The target is a cyclodeaminase/cyclohydrolase family protein from unclassified Caldilineaceae.

Target sequence: MIARSVGSLPPSLNSFQSIPTAAFLDALASREPVPGGGTAAAVTGSHGTALLCMVLNLTVGRRRFQRHDGILRPIQQRLEASRLELLNLADQDAAAYAEVDRCLKLSAHDPSARAVRRAELDRALHTAATVPLQVADTCRGVLGDTWEVANRGNRTVLSDVMVGTHLLLAAVHSSNVNVHVNLCMATPGAEQQALAADIAACIKDAVRFSSRTLDRCTERMDQSR

Starting minibinder sequence: MKELKELFSQFEKSEDKDAEEAFEYIWQLRQLYEEIASSSSPEEEEAFSELIAKYLDDLIEYL

Co-folded model of the target and the binder:
Amino acid sequence: MIARSVGSLPPSLNSFQSIPTAAFLDALASREPVPGGGTAAAVTGSHGTALLCMVLNLTVGRRRFQRHDGILRPIQQRLEASRLELLNLADQDAAAYAEVDRCLKLSAHDPSARAVRRAELDRALHTAATVPLQVADTCRGVLGDTWEVANRGNRTVLSDVMVGTHLLLAAVHSSNVNVHVNLCMATPGAEQQALAADIAACIKDAVRFSSRTLDRCTERMDQSR
Amino acid sequence: MKELKELFSQFEKSEDKDAEEAFEYIWQLRQLYEEIASSSSPEEEEAFSELIAKYLDDLIEYL
Repeated sequence: MIARSVGSLPPSLNSFQSIPTAAFLDALASREPVPGGGTAAAVTGSHGTALLCMVLNLTVGRRRFQRHDGILRPIQQRLEASRLELLNLADQDAAAYAEVDRCLKLSAHDPSARAVRRAELDRALHTAATVPLQVADTCRGVLGDTWEVANRGNRTVLSDVMVGTHLLLAAVHSSNVNVHVNLCMATPGAEQQALAADIAACIKDAVRFSSRTLDRCTERMDQSR
Repeated sequence: MKELKELFSQFEKSEDKDAEEAFEYIWQLRQLYEEIASSSSPEEEEAFSELIAKYLDDLIEYL
């Protein structure tokens, strides 16, 4: 859920999608608790996805490649959706991180106040870990589609498939860091173990998918005269 | 259980507690919990989780 500025939060906290790149980077580099590494990972994944979308836009619907439309057009549709979802997750990450920061600062002078802060923190940390997991899972899904783009896509832009694949893999690895940062402050238990297992599975798939895609890109590029 | 208490005791005895050191102990406590919990009964696991939560509450004061 993207929070828009309607009298409650500064637009920069809720709408990083609508600001210039330089303004986003200034915010990321600032001393403010948001945006942070999780937001950066989601935006990185959206860049990688956009490069794949570009390759598909240069391939799908072109007479030269029409035999591939049956396979690539569904992929094009999924990647367009994934690109937008990753931008939404960037906004959600900033909101979730801000809530953890608020909870960390709650007063805990007596046992009752400590119990309240612990409960609020565990709730906020769970949400904050779920967002980077969703970033990683979305990026993993895009990476699963990249081989077909590498295999069938417009040869003149296969380097952009490779760049996009590297950015998506970086987003998955970066999201893993953010999942574990949130988990390490939460009360341990089965919920945290499940999230840790889910992100580990995302990394395993992402590494495997990216490797085969990069190999295919190299093969096709070496085949060119 | 004893390993968790010993680890936290090391933090309590540290001379210059700060956010950086507290964060390091948070990571170590979590890693140790994962190692211990995998071979523990449900009752033991719940006790470890409660103890870790108490230590986490103390550690976050330094963040």

All structures and binding effects here are computed predictions, not experimental measurements.

## Trial 1

We begin with leucine in place of the binder's Ile26, which rests against target Cys184 and Met185, and serine in place of Leu63, which grazes Met185. When these enter the parent sequence, our best design so far, predicted binding is greatly weakened. No reliable pose emerges. Altered branching or lost hydrophobic surface could be responsible, and we keep neither substitution.

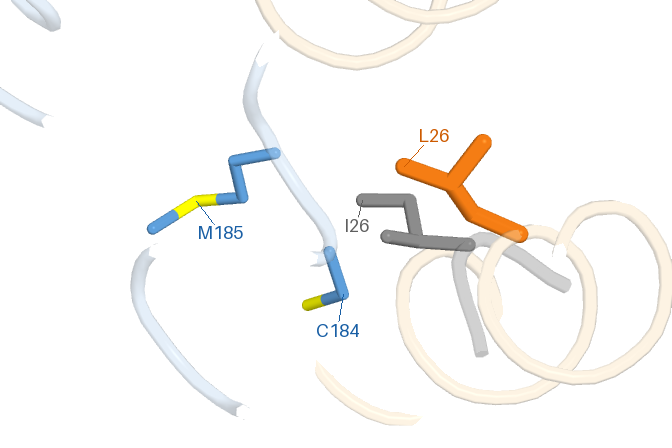
Leucine in place of Ile26, overlaid on the parent's pose near target Cys184 and Met185, with the old side chain gray, the new orange and target residues blue. Throughout, dashed lines are the polar contacts of just the one model drawn; only those that persist from model to model count as bonds in the text.

## Trial 2

Next come arginine in place of Glu34, which has no steady contact, and phenylalanines in place of Leu56 and Ile60. Leu56 touches target Met185, and Ile60 meets target Leu104 and Arg117. The binder is predicted to be far looser. Its placement becomes uncertain, perhaps because the rings crowd sites suited to smaller side chains. The parent stays.

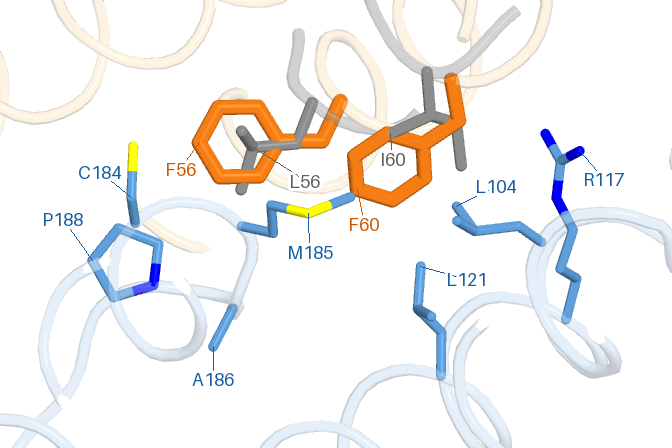
Phenylalanines at binder positions 56 and 60, near target Leu104, Arg117 and Met185.

## Trial 3

We try histidine in place of Trp27, glutamine in place of Glu45 and asparagine in place of Asp57. Trp27 lies against target His180 and Cys184, Glu45 brushes target Gln193, and Asp57 forms a salt bridge with target Arg118. Predicted affinity decreases. There is no dependable pose, but neutralizing Asp57 plausibly costs that bridge. We discard the set.

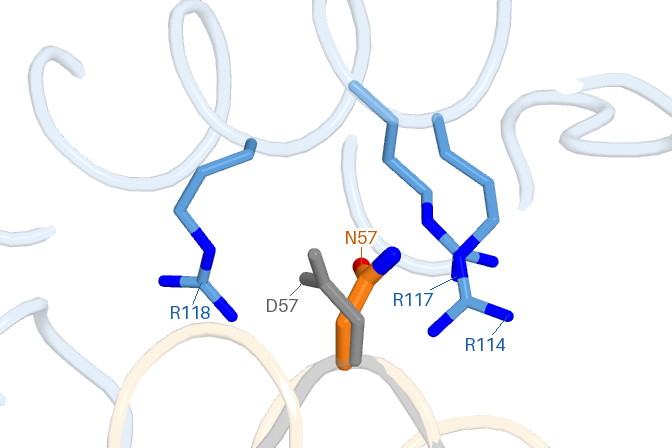
Asparagine in place of Asp57, overlaid near target Arg114, Arg117 and Arg118.

## Trial 4

Now we put isoleucine in place of Tyr33, which sits against target Pro188, and tyrosine in place of Ala37, which skims target Gln193. It would seem from the prediction that affinity ends up much lower. The complex is unresolved. Aromatic rings pair well with proline, so losing one may hurt, as may the bulk at 37. Neither stays.

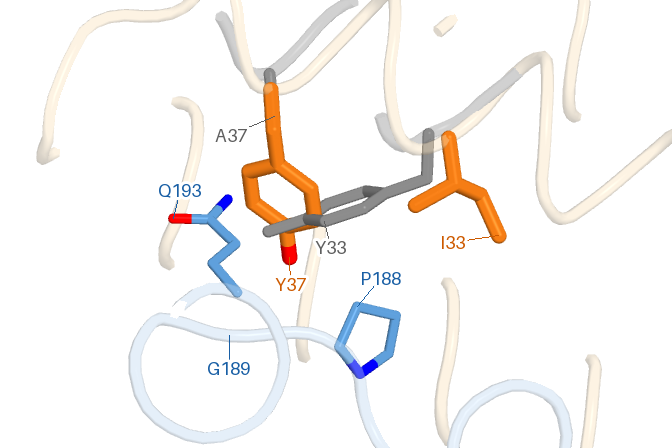
Isoleucine at binder position 33 and tyrosine at 37, overlaid near target Pro188 and Gln193.

## Trial 5

Take lysine in place of Glu45, at the edge of target Gln193, and tryptophan in place of Asp57, the partner of target Arg118. Predicted binding goes down sharply. No clear pose remains, and removing two acids probably suits the target's arginine patch poorly. The parent stands.

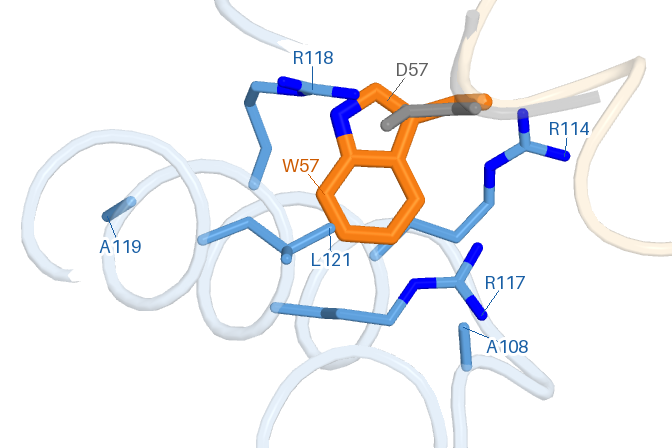
Tryptophan in place of Asp57, overlaid near target Arg114, Arg117 and Arg118.

## Trial 6

Here we have glycine in place of the noncontacting Glu34, glutamate in place of Asp58 and arginine in place of Glu61. Asp58 and Glu61 form salt bridges with target Arg114 and Arg117, respectively. With these introduced, modelled binding is much weakened. The pose is unreliable. Arginine facing arginine may repel, and glycine may loosen the helix, so we move on without them.

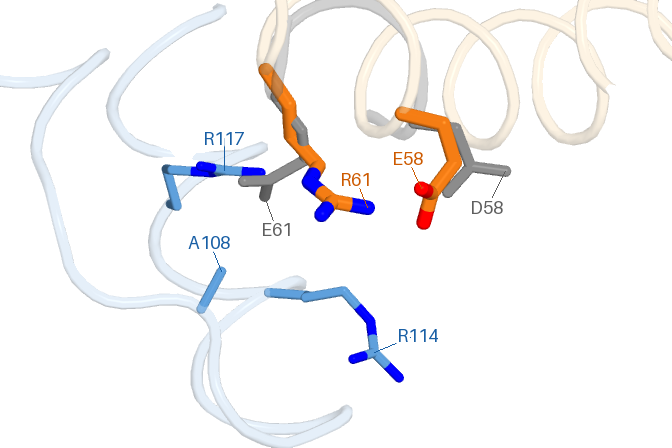
Glutamate at binder position 58 and arginine at 61, near target Arg114 and Arg117.

## Trial 7

Consider methionine in place of Phe23, which touches target Cys184, and asparagine in place of Arg30. That arginine hydrogen-bonds to the backbone of target Leu183 and lies against Cys184, Pro188 and Gln192. The binder is predicted to be tighter.

Met23 only grazes Cys184, while Asn30 rests on it and hydrogen-bonds to its backbone. Trp27 loses touch with target His180. Fewer contacts hardly explain a gain, though shedding a positive charge may help against an arginine-bearing site. Both substitutions enter the parent sequence.

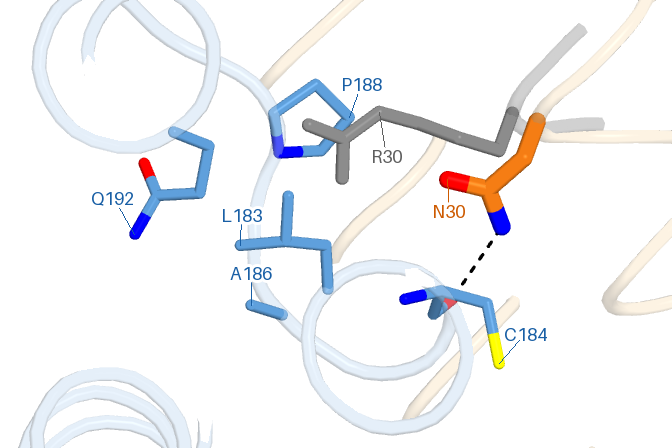
Asparagine in place of Arg30, near target Leu183, Cys184 and Pro188.

## Trial 8

We put isoleucine in place of Glu45, beside target Gln193, and asparagine in place of Ser49, which hydrogen-bonds to the backbone of target Pro188. Computed affinity decreases steeply. No trustworthy pose appears, though asparagine may be too long for serine's bond. Both are dropped.

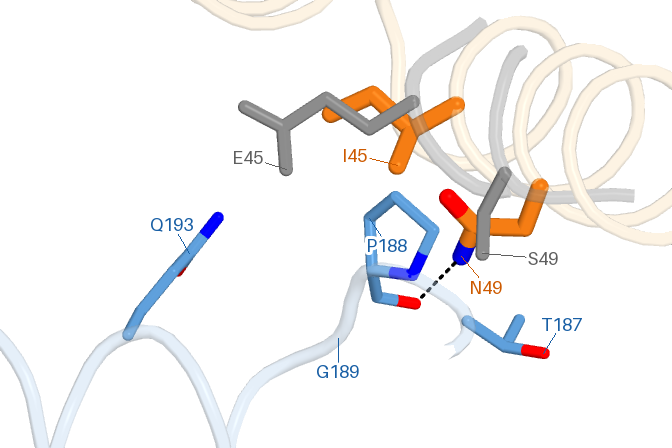
Isoleucine at binder position 45 and asparagine at 49, near target Pro188 and Gln193.

## Trial 9

Next is asparagine in place of Tyr33, with glycine in place of Glu61. The old residues meet target Pro188 and Arg117, respectively. The model suggests this leaves affinity far lower. It cannot place the binder, possibly because a ring contact and a salt bridge go together. We keep the parent.

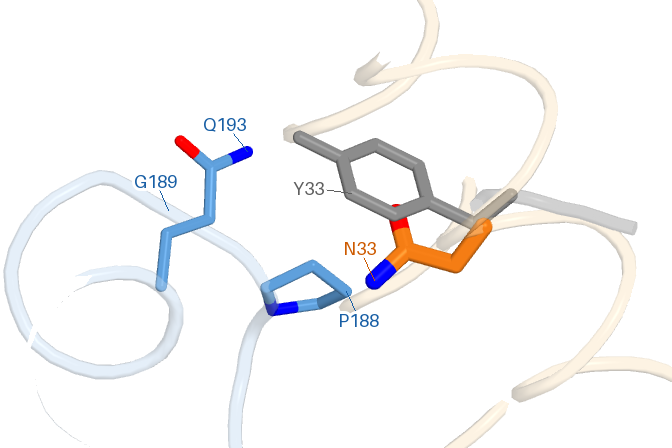
Asparagine in place of Tyr33, overlaid near target Pro188 and Gly189.

## Trial 10

Now methionine goes in place of both Leu56, against target Met185, and Glu61, paired with target Arg117. Predicted binding falls a long way. The pose is uncertain, and losing the acid at 61 is again a suspect. Neither substitution is retained.

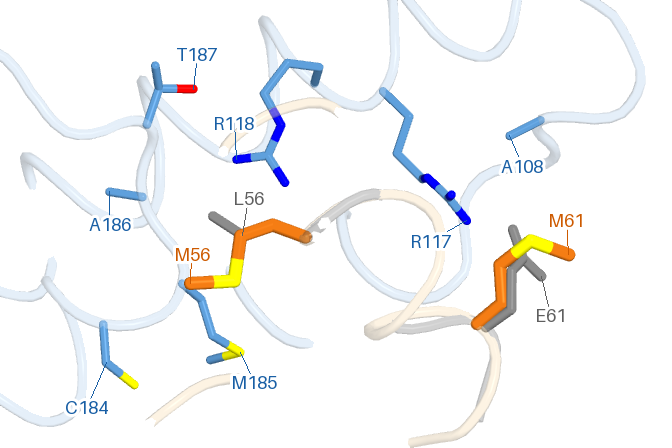
Methionines at binder positions 56 and 61, overlaid near target Arg117 and Met185.

## Trial 11

We try tyrosine in place of Glu34, valine in place of Ile52 and asparagine in place of Leu56. Glu34 has no steady partner, Ile52 touches target Pro188, and Leu56 touches target Met185. When these enter the parent sequence, predicted binding improves.

Tyr34 reaches target Pro188 and Gln193 and hydrogen-bonds to the Gly189 backbone. Val52 keeps Pro188, while Asn56 makes only glancing contacts. Binder Met23 and Ile26 pick up Met185, and Trp27 regains His180, although Asn30 loses its hydrogen bond. The tyrosine's new foothold is a plausible cause, but it is not tested alone. All three carry forward.

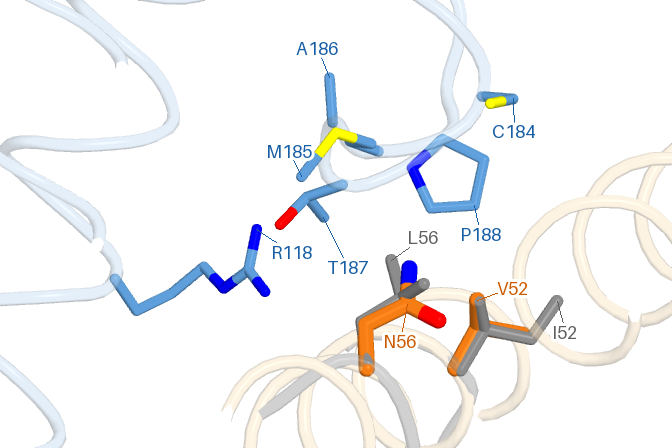
Valine at binder position 52 and asparagine at 56, near target Met185, Ala186 and Pro188.

## Trial 12

Take asparagine in place of Trp27, aspartate in place of Ala53 and tyrosine in place of Asp57. The old residues contact target His180 and Cys184, Thr187, and the arginine patch, respectively. The binder is expected to be much looser. With no settled pose, we can only suspect lost packing, a buried charge at 53 or the missing salt bridge. The parent remains.

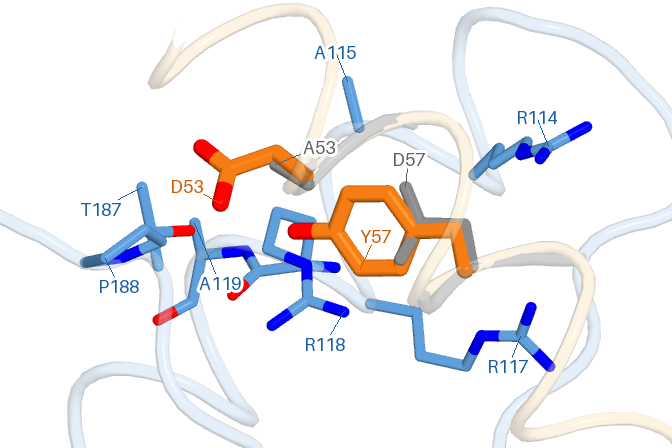
Aspartate at binder position 53 and tyrosine at 57, overlaid near target Arg118 and Thr187.

## Trial 13

Here is methionine in place of Ile26, against target Cys184 and Met185, with threonine in place of Ser39, which has no steady contact. Predicted affinity increases.

Met26 keeps the same partners, and Thr39 makes no lasting contact. Binder Asn56, however, gains hydrogen bonds to the backbone of target Cys184 and Ala186. Perhaps the flexible methionine lets the helices settle closer. We adopt both.

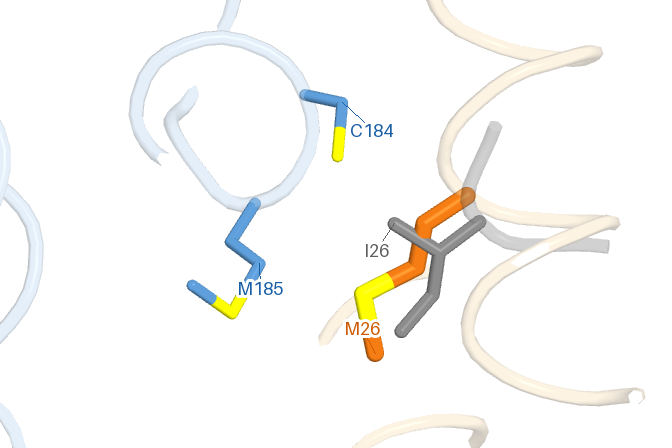
Methionine in place of Ile26, near target Cys184 and Met185.

## Trial 14

We put serine in place of Tyr34, which holds target Pro188, Gly189 and Gln193, and methionine in place of Asn56, now bonded to the target backbone from Cys184 to Ala186. Computed affinity appears to end up lower. Ser34 has no steady contact, and Met56 merely rests on Cys184. The lost hydrogen bonds probably matter, so the parent stays.

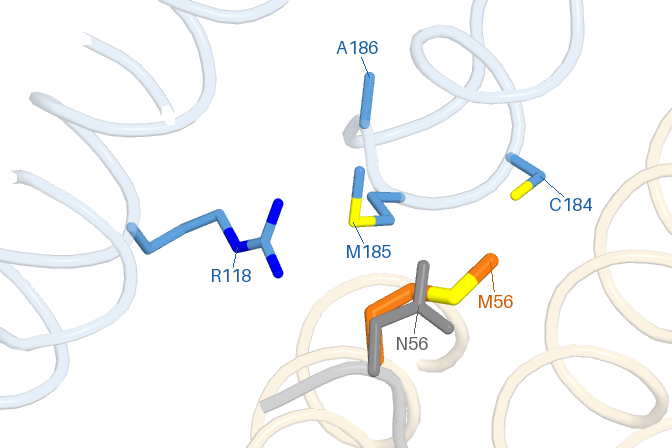
Methionine in place of Asn56, near target Cys184, Met185 and Ala186.

## Trial 15

Now we have glutamate in place of the noncontacting Lys2, methionine in place of Trp27 and serine in place of Asn30. Both Trp27 and Asn30 touch target Cys184, and Trp27 also meets His180. Predicted binding stays about where it is. Met27 and Ser30 both keep Cys184, while Glu2 finds no partner, suggesting the His180 contact is dispensable. The parent is unchanged.

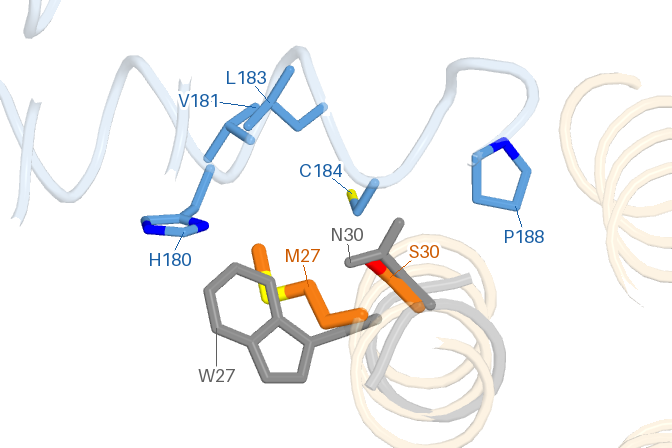
Methionine at binder position 27 and serine at 30, near target His180 and Cys184.

## Trial 16

Consider phenylalanine in place of Tyr34, which bonds to target Gly189, and glycine in place of Val52, which lies on target Pro188. With these introduced, modelled binding is greatly weakened.

Phe34 shifts to target His180, Gln192, Gln193 and Ala196, and Gly52 scarcely reaches Pro188. Binder Tyr33 takes up a bond to Gly189, but Met23 loses Met185. The grip around the proline probably slackens, through the missing hydroxyl, the glycine or both. We keep neither.

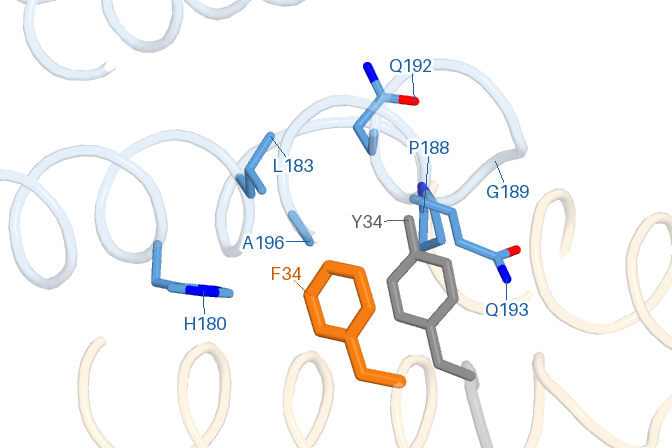
Phenylalanine in place of Tyr34, near target His180, Pro188, Gly189 and Gln193.

## Trial 17

Next come phenylalanine in place of Tyr33, against target Pro188 and Gly189, and serine in place of Asp57, paired with target Arg118. The binder is predicted to be far looser. No credible pose results. The ring survives, so suspicion falls on the lost hydroxyl or the lost charge. The parent stands.

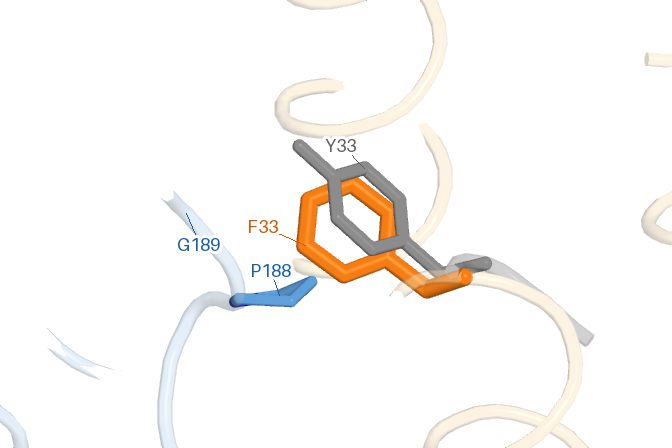
Phenylalanine in place of Tyr33, overlaid near target Pro188 and Gly189.

## Trial 18

We try glycine in place of Glu20, methionine in place of Trp27 and leucine in place of Ile36. Only Trp27 has steady contacts, with target His180 and Cys184. Predicted affinity increases.

Met27 lies against target Val181 and Cys184, binder Ile60 picks up Arg117, and Gly20 and Leu36 have no steady partners. The hydrophobic fit at Val181 may help, but Met27 also appears in the neutral trial 15, so it cannot take sole credit. All three are kept.

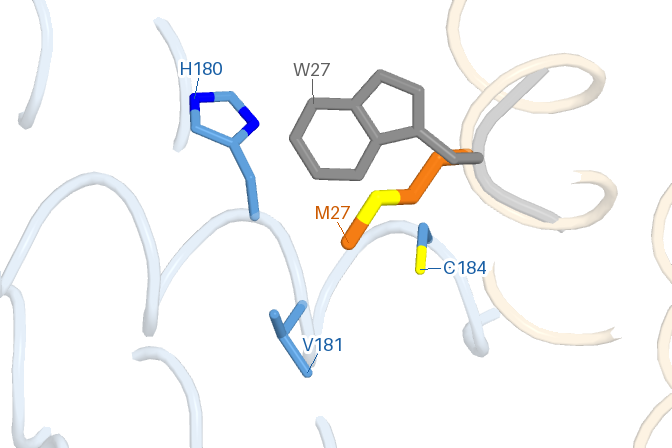
Methionine in place of Trp27, near target His180, Val181 and Cys184.

## What the target wants

The best design combines trials 7, 11, 13 and 18, and is predicted to bind far better than the starting one.

Final sequence: MKELKELFSQFEKSEDKDAGEAMEYMMQLNQLYYELASTSSPEEEEAFSELVAKYNDDLIEYL

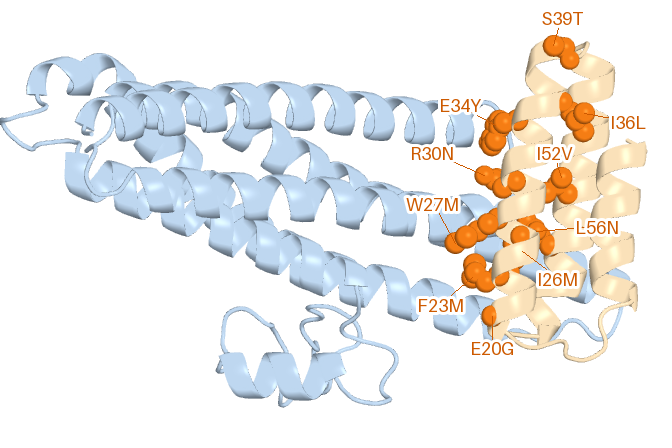
The final complex, with the target pale blue, the binder pale orange and side chains that differ from the start as orange spheres.

Since substitutions always come in groups, the lessons for single positions are inferences. Over target Val181, Cys184 and Met185, the predictions favor flexible hydrophobic side chains, here methionines at binder positions 23, 26 and 27, with a small neutral residue at 30. Around the target's Pro188 loop, they favor tyrosines at 33 and 34, a compact hydrophobic residue at 52 and alanine at 53. Binder Ser49, Tyr34 and Asn56 supply hydrogen bonds to the target backbone.

Facing target Arg118, Arg114 and Arg117, the predictions favor acids at binder positions 57, 58 and 61, with Ile60 and Leu63 covering target Leu104. They argue against removing or reversing those charges, adding rings at 56 and 60, replacing either tyrosine, or stripping position 52 down to glycine.